# Mutating an antibody Fv against a bacterial HTH transcriptional regulator

The target was a bacterial transcriptional regulator of the HTH superfamily: MSKIFCPLHLTMQIIGTKWKPLVLFHLLDGPLRSGILQKKIPEISIKMFTQTVRELERDGLIQRTVYPEVPPRVDYTLTPEGQSLDSILKSLDTWGRERFSS

The starting Fv, numbered sequentially along each chain: VH: EVQLVQSGAEVKKPGESLKISCKGSGYDSNYYWIAWVRQMPGKGLEWMGMIYMEYSLIRYSPSFQGQVTISADKSITTAYLQWSSLKASDTAMYYCARIDHQRGRQIDYWGQGTLVTVSS VL: DIVMTQTPLSSPVTLGQPASISCRSSQSLLLFFGINRLSWLQQRPGQPPRLLIYKASTRASGVPDRFSGSGAGTDFTLKISRVEAEDVGVYYCMQYWGLPLTFGGGTKVEIK

Computed backbone of the complex, before any changes:
Amino acid sequence: MSKIFCPLHLTMQIIGTKWKPLVLFHLLDGPLRSGILQKKIPEISIKMFTQTVRELERDGLIQRTVYPEVPPRVDYTLTPEGQSLDSILKSLDTWGRERFSS
Amino acid sequence: EVQLVQSGAEVKKPGESLKISCKGSGYDSNYYWIAWVRQMPGKGLEWMGMIYMEYSLIRYSPSFQGQVTISADKSITTAYLQWSSLKASDTAMYYCARIDHQRGRQIDYWGQGTLVTVSS
Amino acid sequence: DIVMTQTPLSSPVTLGQPASISCRSSQSLLLFFGINRLSWLQQRPGQPPRLLIYKASTRASGVPDRFSGSGAGTDFTLKISRVEAEDVGVYYCMQYWGLPLTFGGGTKVEIK
Repeated sequence: MSKIFCPLHLTMQIIGTKWKPLVLFHLLDGPLRSGILQKKIPEISIKMFTQTVRELERDGLIQRTVYPEVPPRVDYTLTPEGQSLDSILKSLDTWGRERFSS
Repeated sequence: EVQLVQSGAEVKKPGESLKISCKGSGYDSNYYWIAWVRQMPGKGLEWMGMIYMEYSLIRYSPSFQGQVTISADKSITTAYLQWSSLKASDTAMYYCARIDHQRGRQIDYWGQGTLVTVSS
Repeated sequence: DIVMTQTPLSSPVTLGQPASISCRSSQSLLLFFGINRLSWLQQRPGQPPRLLIYKASTRASGVPDRFSGSGAGTDFTLKISRVEAEDVGVYYCMQYWGLPLTFGGGTKVEIK
């Protein structure tokens, strides 16, 4: 018998950190170069950014692509599974806007 | 300078196939989508879909899914829109347009349009 | 799909007078840091559309300052402070909050 928790619990194990939803959210519109993606998330350190994108890649929500340029270019793209979070992430944005509107 | 240059006007009969093109220049295509937009005679604008050439990522409007094929050749920075079997109702002006997804998917530049006339 | 409703359908205007075009969306177009994902396009007779305004109120490069956009959420307005002959054409609002991208039905501006 598999140990099945509430599905929301399982979701939060994948995206339930401070930075993961923000990285996914900024990729909703299309692929971004790593430096540009990091700049879209104010206050994230290089260390936290690197950890965050590695974990999202490991969980199959984003794809990292390295181009053999000098210097190397690194892009991040949502996988189909990552893209499926579009409406969920936008709903969180809307809820937050309404809750904290000023 | 950003330019989107489309292939010339087409006069076709129902049932014929057609592939029209949109060649981009003056920008780095790696961070832009190319959209196709239909304008039927005397009517407004309809987004048909878009392609990100670098990865061949394609998104279709539900209204056009299965009715047209969007493709690209990134080596010549060219997007394509094609029909396998044209209908008289496909008579329209077709625009390609550039989408800057780094600024939220706004459409910032438009091609000159390709008039497609389908009549028996 | 997000429905975009424009009024009026036609706006005949005396040269030098103001014009005002309304656009309403079926849902809020706010996203991210309170950015309204709405554009205004101009289509002069016989020409492709041209970007005038994005983010509801930001003029695109090369657009004269007589064009201004305002509004937030679901209600948006494009104003031309003094209409010139070159402003004749059809104006569209477009939402880019989500896919499919959708346009208003257009407002024809013409000189009386």

All structures and binding outcomes described here were predicted by a model, not measured.

## Heavy-chain Q102N and D108H, light-chain L31F and R37Y

Heavy-chain Q102 touched target L32 and K40, while D108 had no steady partner. Light-chain L31 rested against target F25 and K90, and light-chain R37 formed a salt bridge with target D29. The mutations were predicted to weaken binding greatly. No reliable pose emerged, possibly because tyrosine could not replace the charge pair.

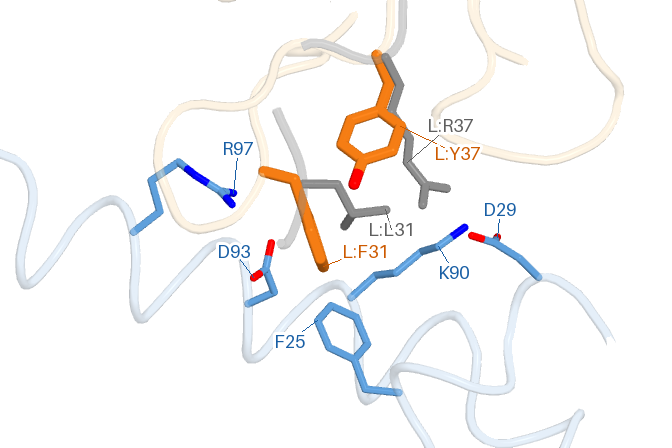
Light-chain L31F and R37Y overlaid on the earlier pose, with old side chains gray, new ones orange, and target F25, D29, K90, D93 and R97 blue. The close-ups each come from a single predicted structure, whose polar contacts are dashed; the description keeps to bonds found in a majority of the models.

## Heavy-chain W33S and Y55F, light-chain L30D and F32Y

Heavy-chain W33 hydrogen-bonded to the target's D29 backbone, and heavy-chain Y55 to target Y67 and D75. Light-chain L30 lay against target R97, and light-chain F32 against target F25 and H26. Predicted binding was sharply reduced. The mutant could not be placed confidently, leaving the cause unresolved.

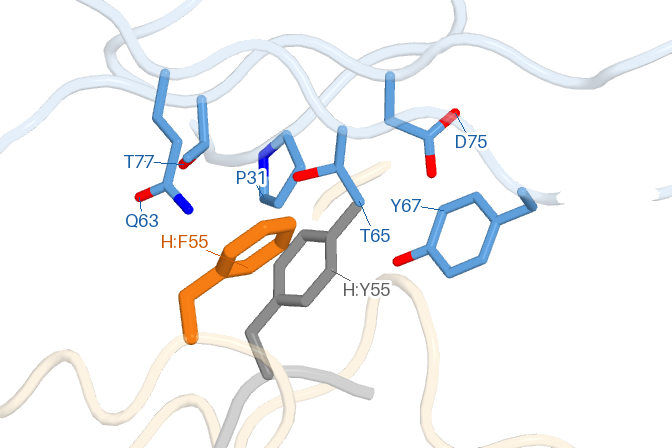
Heavy-chain Y55F near target P31, Y67 and D75.

## Heavy-chain R105Y, light-chain L31R, R37L and G98R

Heavy-chain R105 and light-chain R37 both formed salt bridges with target D29, while light-chain L31 and, marginally, G98 met target K90. This combination was expected to hurt badly. Its pose was uncertain, but stripping both positive partners from the aspartate was a plausible cause.

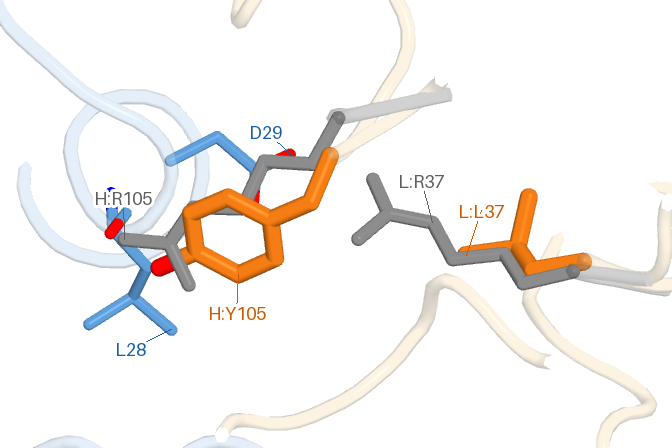
Heavy-chain R105Y and light-chain R37L overlaid on the earlier pose, beside target L28 and D29.

## Heavy-chain E54Y, Y55F and Q102N, light-chain R37Y

Heavy-chain E54 and Y55 hydrogen-bonded to target Y67, heavy-chain Q102 touched target L32 and K40, and light-chain R37 paired with target D29. The set was predicted to impair binding severely. No dependable complex resulted, perhaps because several polar interactions were disturbed together.

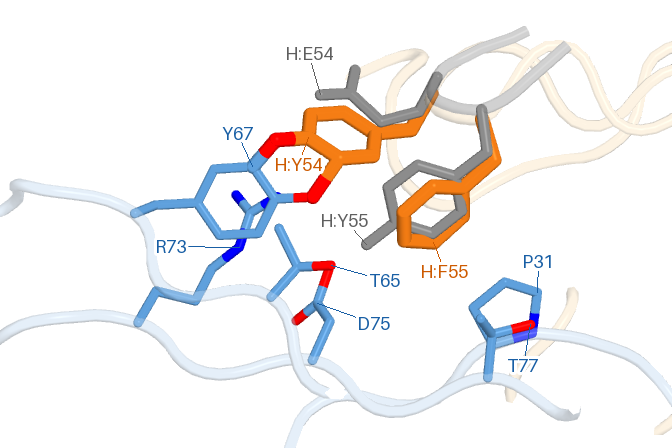
Heavy-chain E54Y and Y55F near target Y67, R73 and D75.

## Light-chain L30Y

The leucine lay against target R97 and hydrogen-bonded to it through its backbone. Predicted binding was essentially unchanged, so the starting Fv remained the working design. Tyrosine kept the packing, although light-chain positions 30 and 32 lost their backbone bonds to that arginine, suggesting these were dispensable.

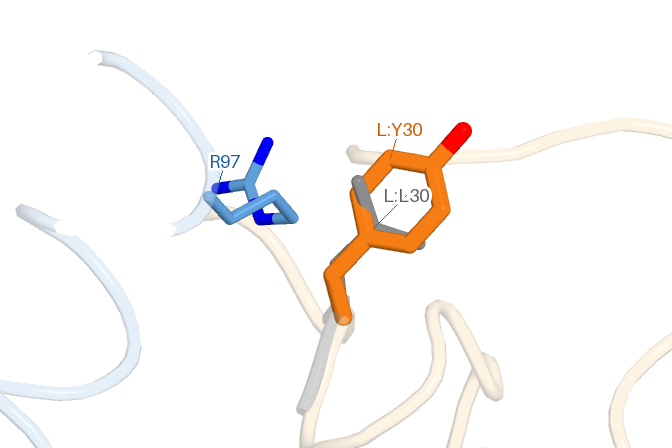
Light-chain L30Y beside target R97.

## Heavy-chain Q106I

This CDR-H3 glutamine had no stable contact with the target. Isoleucine was predicted to improve binding, and the mutant became the working design. The new residue made no stable contact either, so contacts did not explain the gain. Its branched side chain may have steadied the loop.

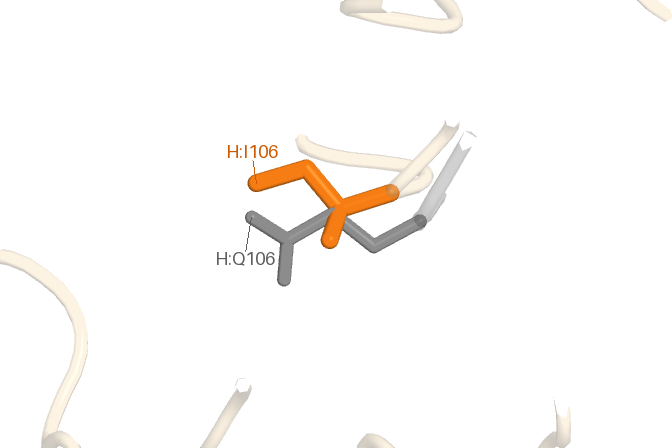
Heavy-chain Q106I, with no target residue close enough to draw.

## Heavy-chain Y31T and Y52D, light-chain L31M and G98R

Heavy-chain Y31 hydrogen-bonded to target R33, and heavy-chain Y52 covered target P31. Light-chain L31 met target F25 and K90, with light-chain G98 grazing the latter. The mutations were predicted to diminish binding greatly. No pose was trustworthy, though aspartate would probably suit the nonpolar proline less than an aromatic ring.

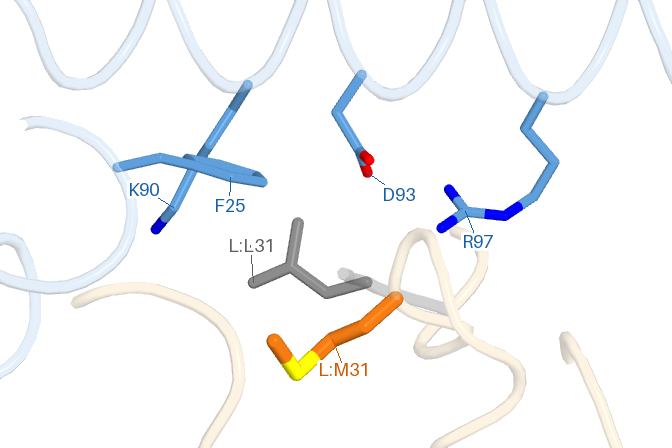
Light-chain L31M overlaid on the earlier pose, near target F25 and K90.

## Heavy-chain E54W

This CDR-H2 glutamate hydrogen-bonded to target Y67. Tryptophan was predicted to weaken binding. Yet it both bonded to and pressed against that tyrosine, and heavy-chain Y55 gained contact with target T65. The contacts did not explain the loss; bulk or the missing charge may have mattered.

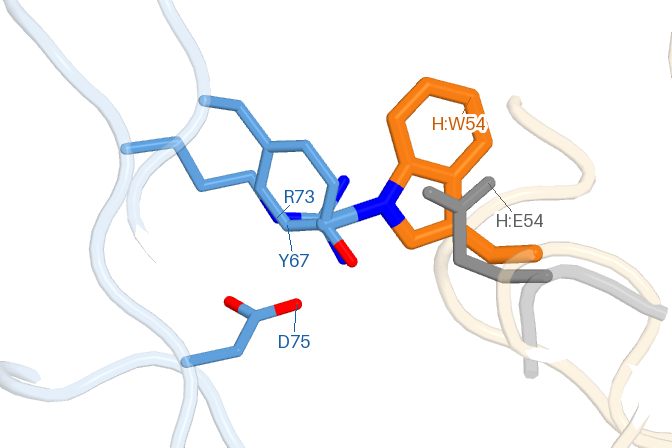
Heavy-chain E54W near target Y67, R73 and D75.

## Heavy-chain E54D, G104N and R105S, light-chain L30M

Heavy-chain E54 bonded to target Y67, heavy-chain G104 grazed target D29, and heavy-chain R105 held the target backbone at L28 and D29. Light-chain L30 touched target R97. Predicted binding was much reduced.

Methionine kept its target partner and asparagine had none. Serine managed only hydrogen bonding to target D29, and the new aspartate sat near the like charge of target D75. Repulsion and the loss of arginine's reach probably both contributed.

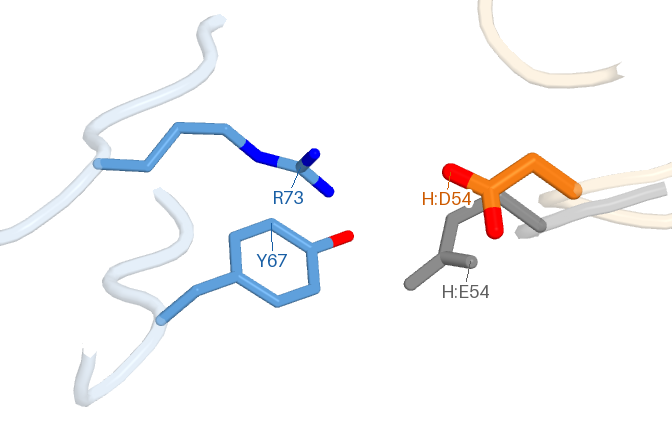
Heavy-chain E54D near target Y67 and R73.

## Heavy-chain W33Q and H101R, light-chain F32W and F33N

Heavy-chain W33 and H101 gripped the target's D29–P31 loop. Light-chain F32 and F33 shared target H26, also reaching target F25 and P42, respectively. Replacing them was expected to hurt substantially. The model found no convincing arrangement, perhaps because the fit depended on those ring shapes.

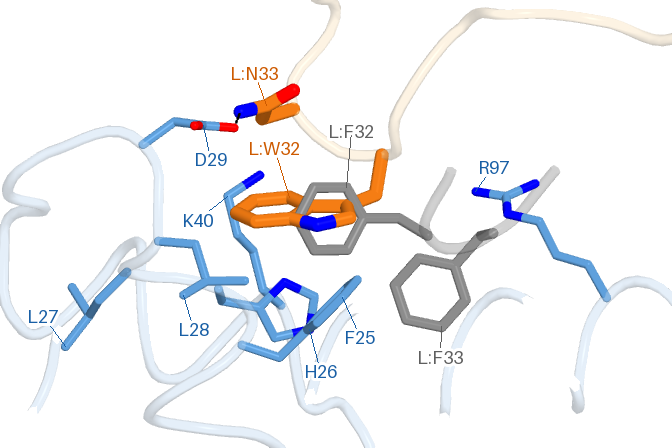
Light-chain F32W and F33N near target F25, H26 and K40.

## Heavy-chain Y31T and Y55F, light-chain L30V and F33Y

Heavy-chain Y31 hydrogen-bonded to target R33, and heavy-chain Y55 to target Y67 and D75. Light-chain L30 touched target R97, and light-chain F33 touched target H26 and P42. Together the mutations were predicted to strengthen binding, and all entered the working design.

Heavy-chain F55 gave up the hydrogen bonds but nestled against target P31, T65, Y67 and D75. Valine kept its partner, threonine had no steady one, and the new tyrosine only brushed the target. The lost hydroxyl thus seemed dispensable, although no single mutation could be credited.

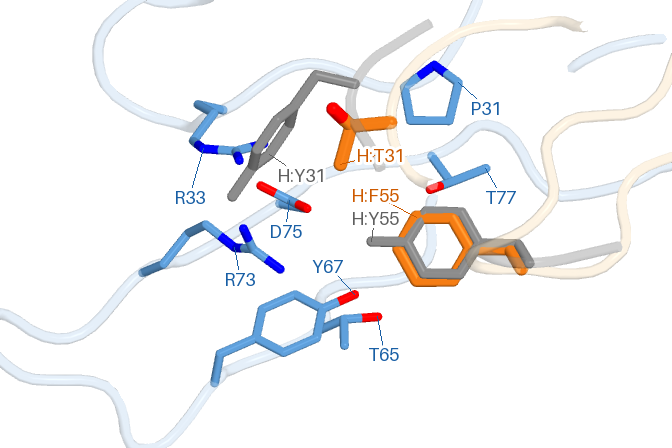
Heavy-chain Y55F and Y31T near target P31, R33, T65, Y67 and D75.

## Heavy-chain Q102E

The glutamine now only skimmed target L32, I36 and K40. With glutamate, predicted binding was about the same, and the mutation was not kept. It settled against target I36 without forming a salt bridge to target K40, which may explain why the charge added nothing.

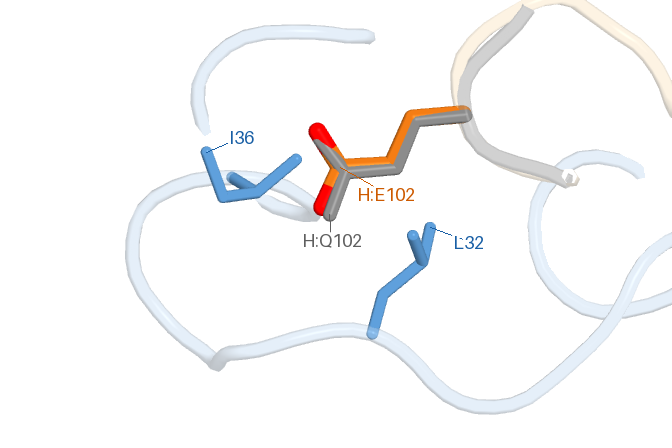
Heavy-chain Q102E beside target L32 and I36.

## Heavy-chain S29V, T31Y and M53I, light-chain F32I

None of these heavy-chain residues had a steady target partner. Light-chain F32 touched target F25 and H26, and its backbone bonded to target D93 and R97. The set was predicted to boost binding and was carried forward.

The restored heavy-chain Y31 leaned on target R73, and light-chain I32 retained target F25 and D93. Elsewhere, heavy-chain Q102 gained packing against target I36, and the light-chain L31 backbone bonded to target R97. The loops may have seated better, but individual contributions could not be separated.

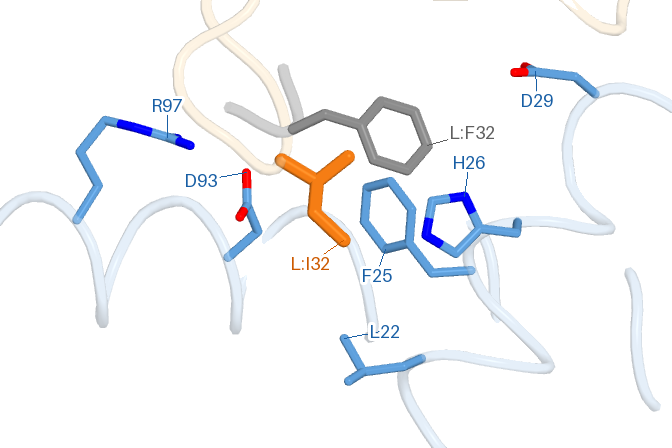
Light-chain F32I near target F25, H26, D93 and R97.

## Heavy-chain W33F

This CDR-H1 tryptophan covered target G30 and hydrogen-bonded to the target's D29 backbone. Predicted binding was little changed, so tryptophan stayed. Phenylalanine lost the bond, and heavy-chain F55 lost contact with target D75, but the new ring spanned target G30 and P31, perhaps compensating.

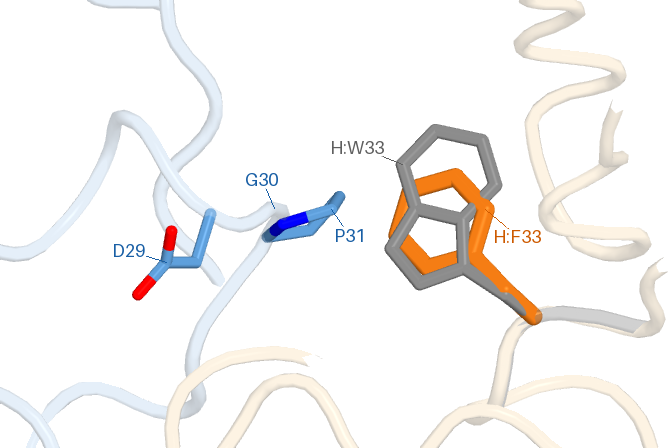
Heavy-chain W33F beside target D29, G30 and P31.

## Heavy-chain Y31V and Y52F, light-chain V30D and G34D

Heavy-chain Y31 and Y52 rested on target R73 and P31, respectively. Light-chain V30 touched target R97, which light-chain G34 grazed. The mutations were predicted to impair binding.

Phenylalanine held its contact, but valine scarcely reached target R73. Neither aspartate formed a salt bridge with target R97, and light-chain L31 lost its bond there. The acids may have paid for shedding water without gaining a charge pair.

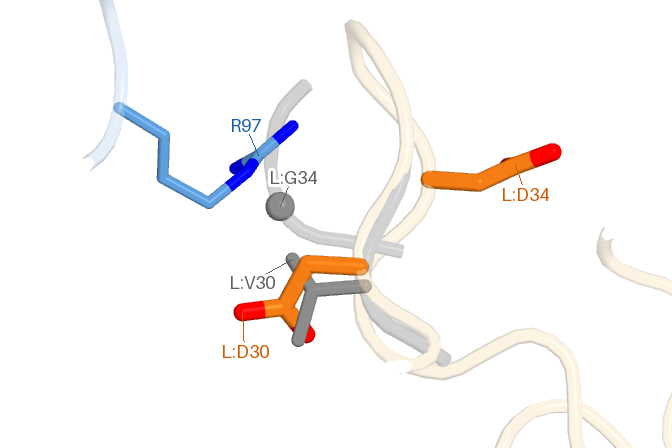
Light-chain V30D and G34D near target R97.

## Heavy-chain Y31N and R59L, light-chain L31V and R37S

Heavy-chain Y31 touched target R73, and heavy-chain R59 brushed target Q83. Light-chain L31 lay against target F25 and K90, while light-chain R37 paired with target D29. Predicted binding was greatly reduced.

Asparagine hydrogen-bonded to target R73, but leucine and serine had no steady partners, and valine kept only its backbone bond to target R97. Neighbouring light-chain contacts with target H26 and D93 also disappeared. The lost salt bridge and hydrophobic packing were likely causes.

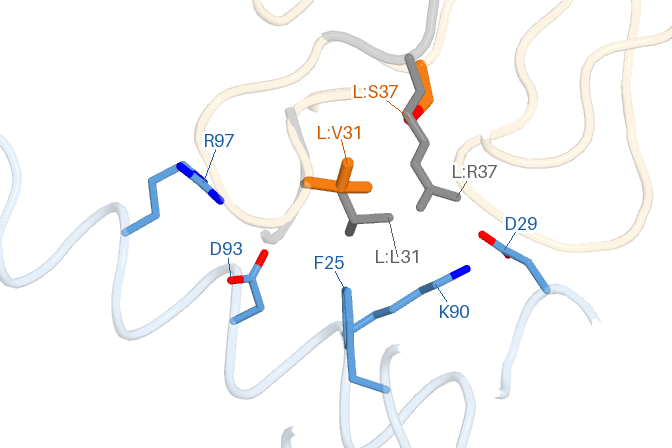
Light-chain L31V and R37S near target F25, D29 and K90.

## Heavy-chain Y31F, Y52W, E54R and R105W

The old residues contacted target R73, P31, Y67 and D29, respectively, the arginine through a salt bridge. The mutations were predicted to diminish binding steeply. The pose was unresolved; crowding by larger rings and the missing charge pair were plausible explanations.

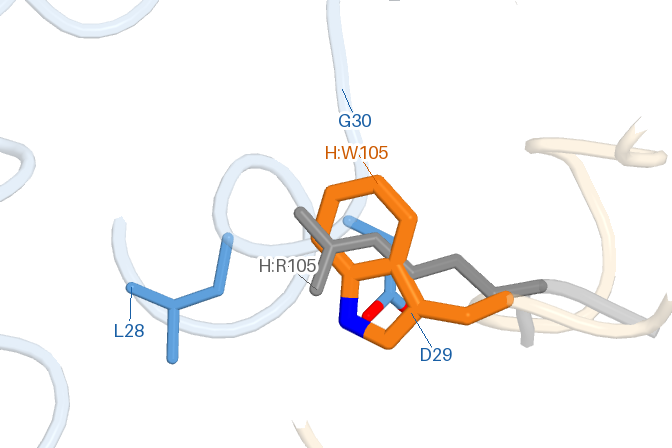
Heavy-chain R105W overlaid on the earlier pose, beside target L28, D29 and G30.

## The resulting design

The best design carried heavy-chain S29V, M53I, Y55F and Q106I with light-chain L30V, F32I and F33Y. Its interface was modelled confidently, and predicted binding was greatly improved over the start.

Its sequence: VH: EVQLVQSGAEVKKPGESLKISCKGSGYDVNYYWIAWVRQMPGKGLEWMGMIYIEFSLIRYSPSFQGQVTISADKSITTAYLQWSSLKASDTAMYYCARIDHQRGRIIDYWGQGTLVTVSS VL: DIVMTQTPLSSPVTLGQPASISCRSSQSLVLIYGINRLSWLQQRPGQPPRLLIYKASTRASGVPDRFSGSGAGTDFTLKISRVEAEDVGVYYCMQYWGLPLTFGGGTKVEIK

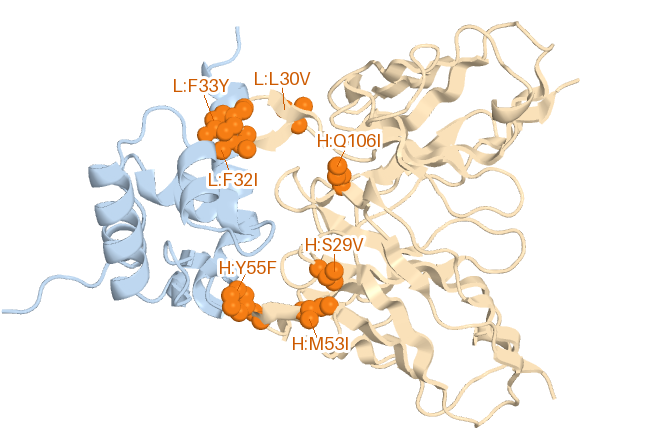
The final complex, with the target pale blue, the binder pale orange, and side chains that differ from the start as orange spheres.

## What this target wanted from a binder

The predictions favored positive partners for target D29, supplied by heavy-chain R105 and light-chain R37. Every mutant lacking either fared far worse, although each also carried other mutations. Around target G30 and P31, they favored rings at heavy-chain positions 33, 52, 55 and 101, with phenylalanine sufficient at 33 and 55.

Against target F25, K90 and R97, the preferred design used aliphatic side chains at light-chain positions 30 to 32, keeping leucine at 31. Away from direct contact, heavy-chain Q106I was the only mutation predicted to help on its own.

The predictions argued against removing either arginine, replacing heavy-chain E54 beside target Y67, or adding acids to CDR-L1 merely because target R97 lay nearby.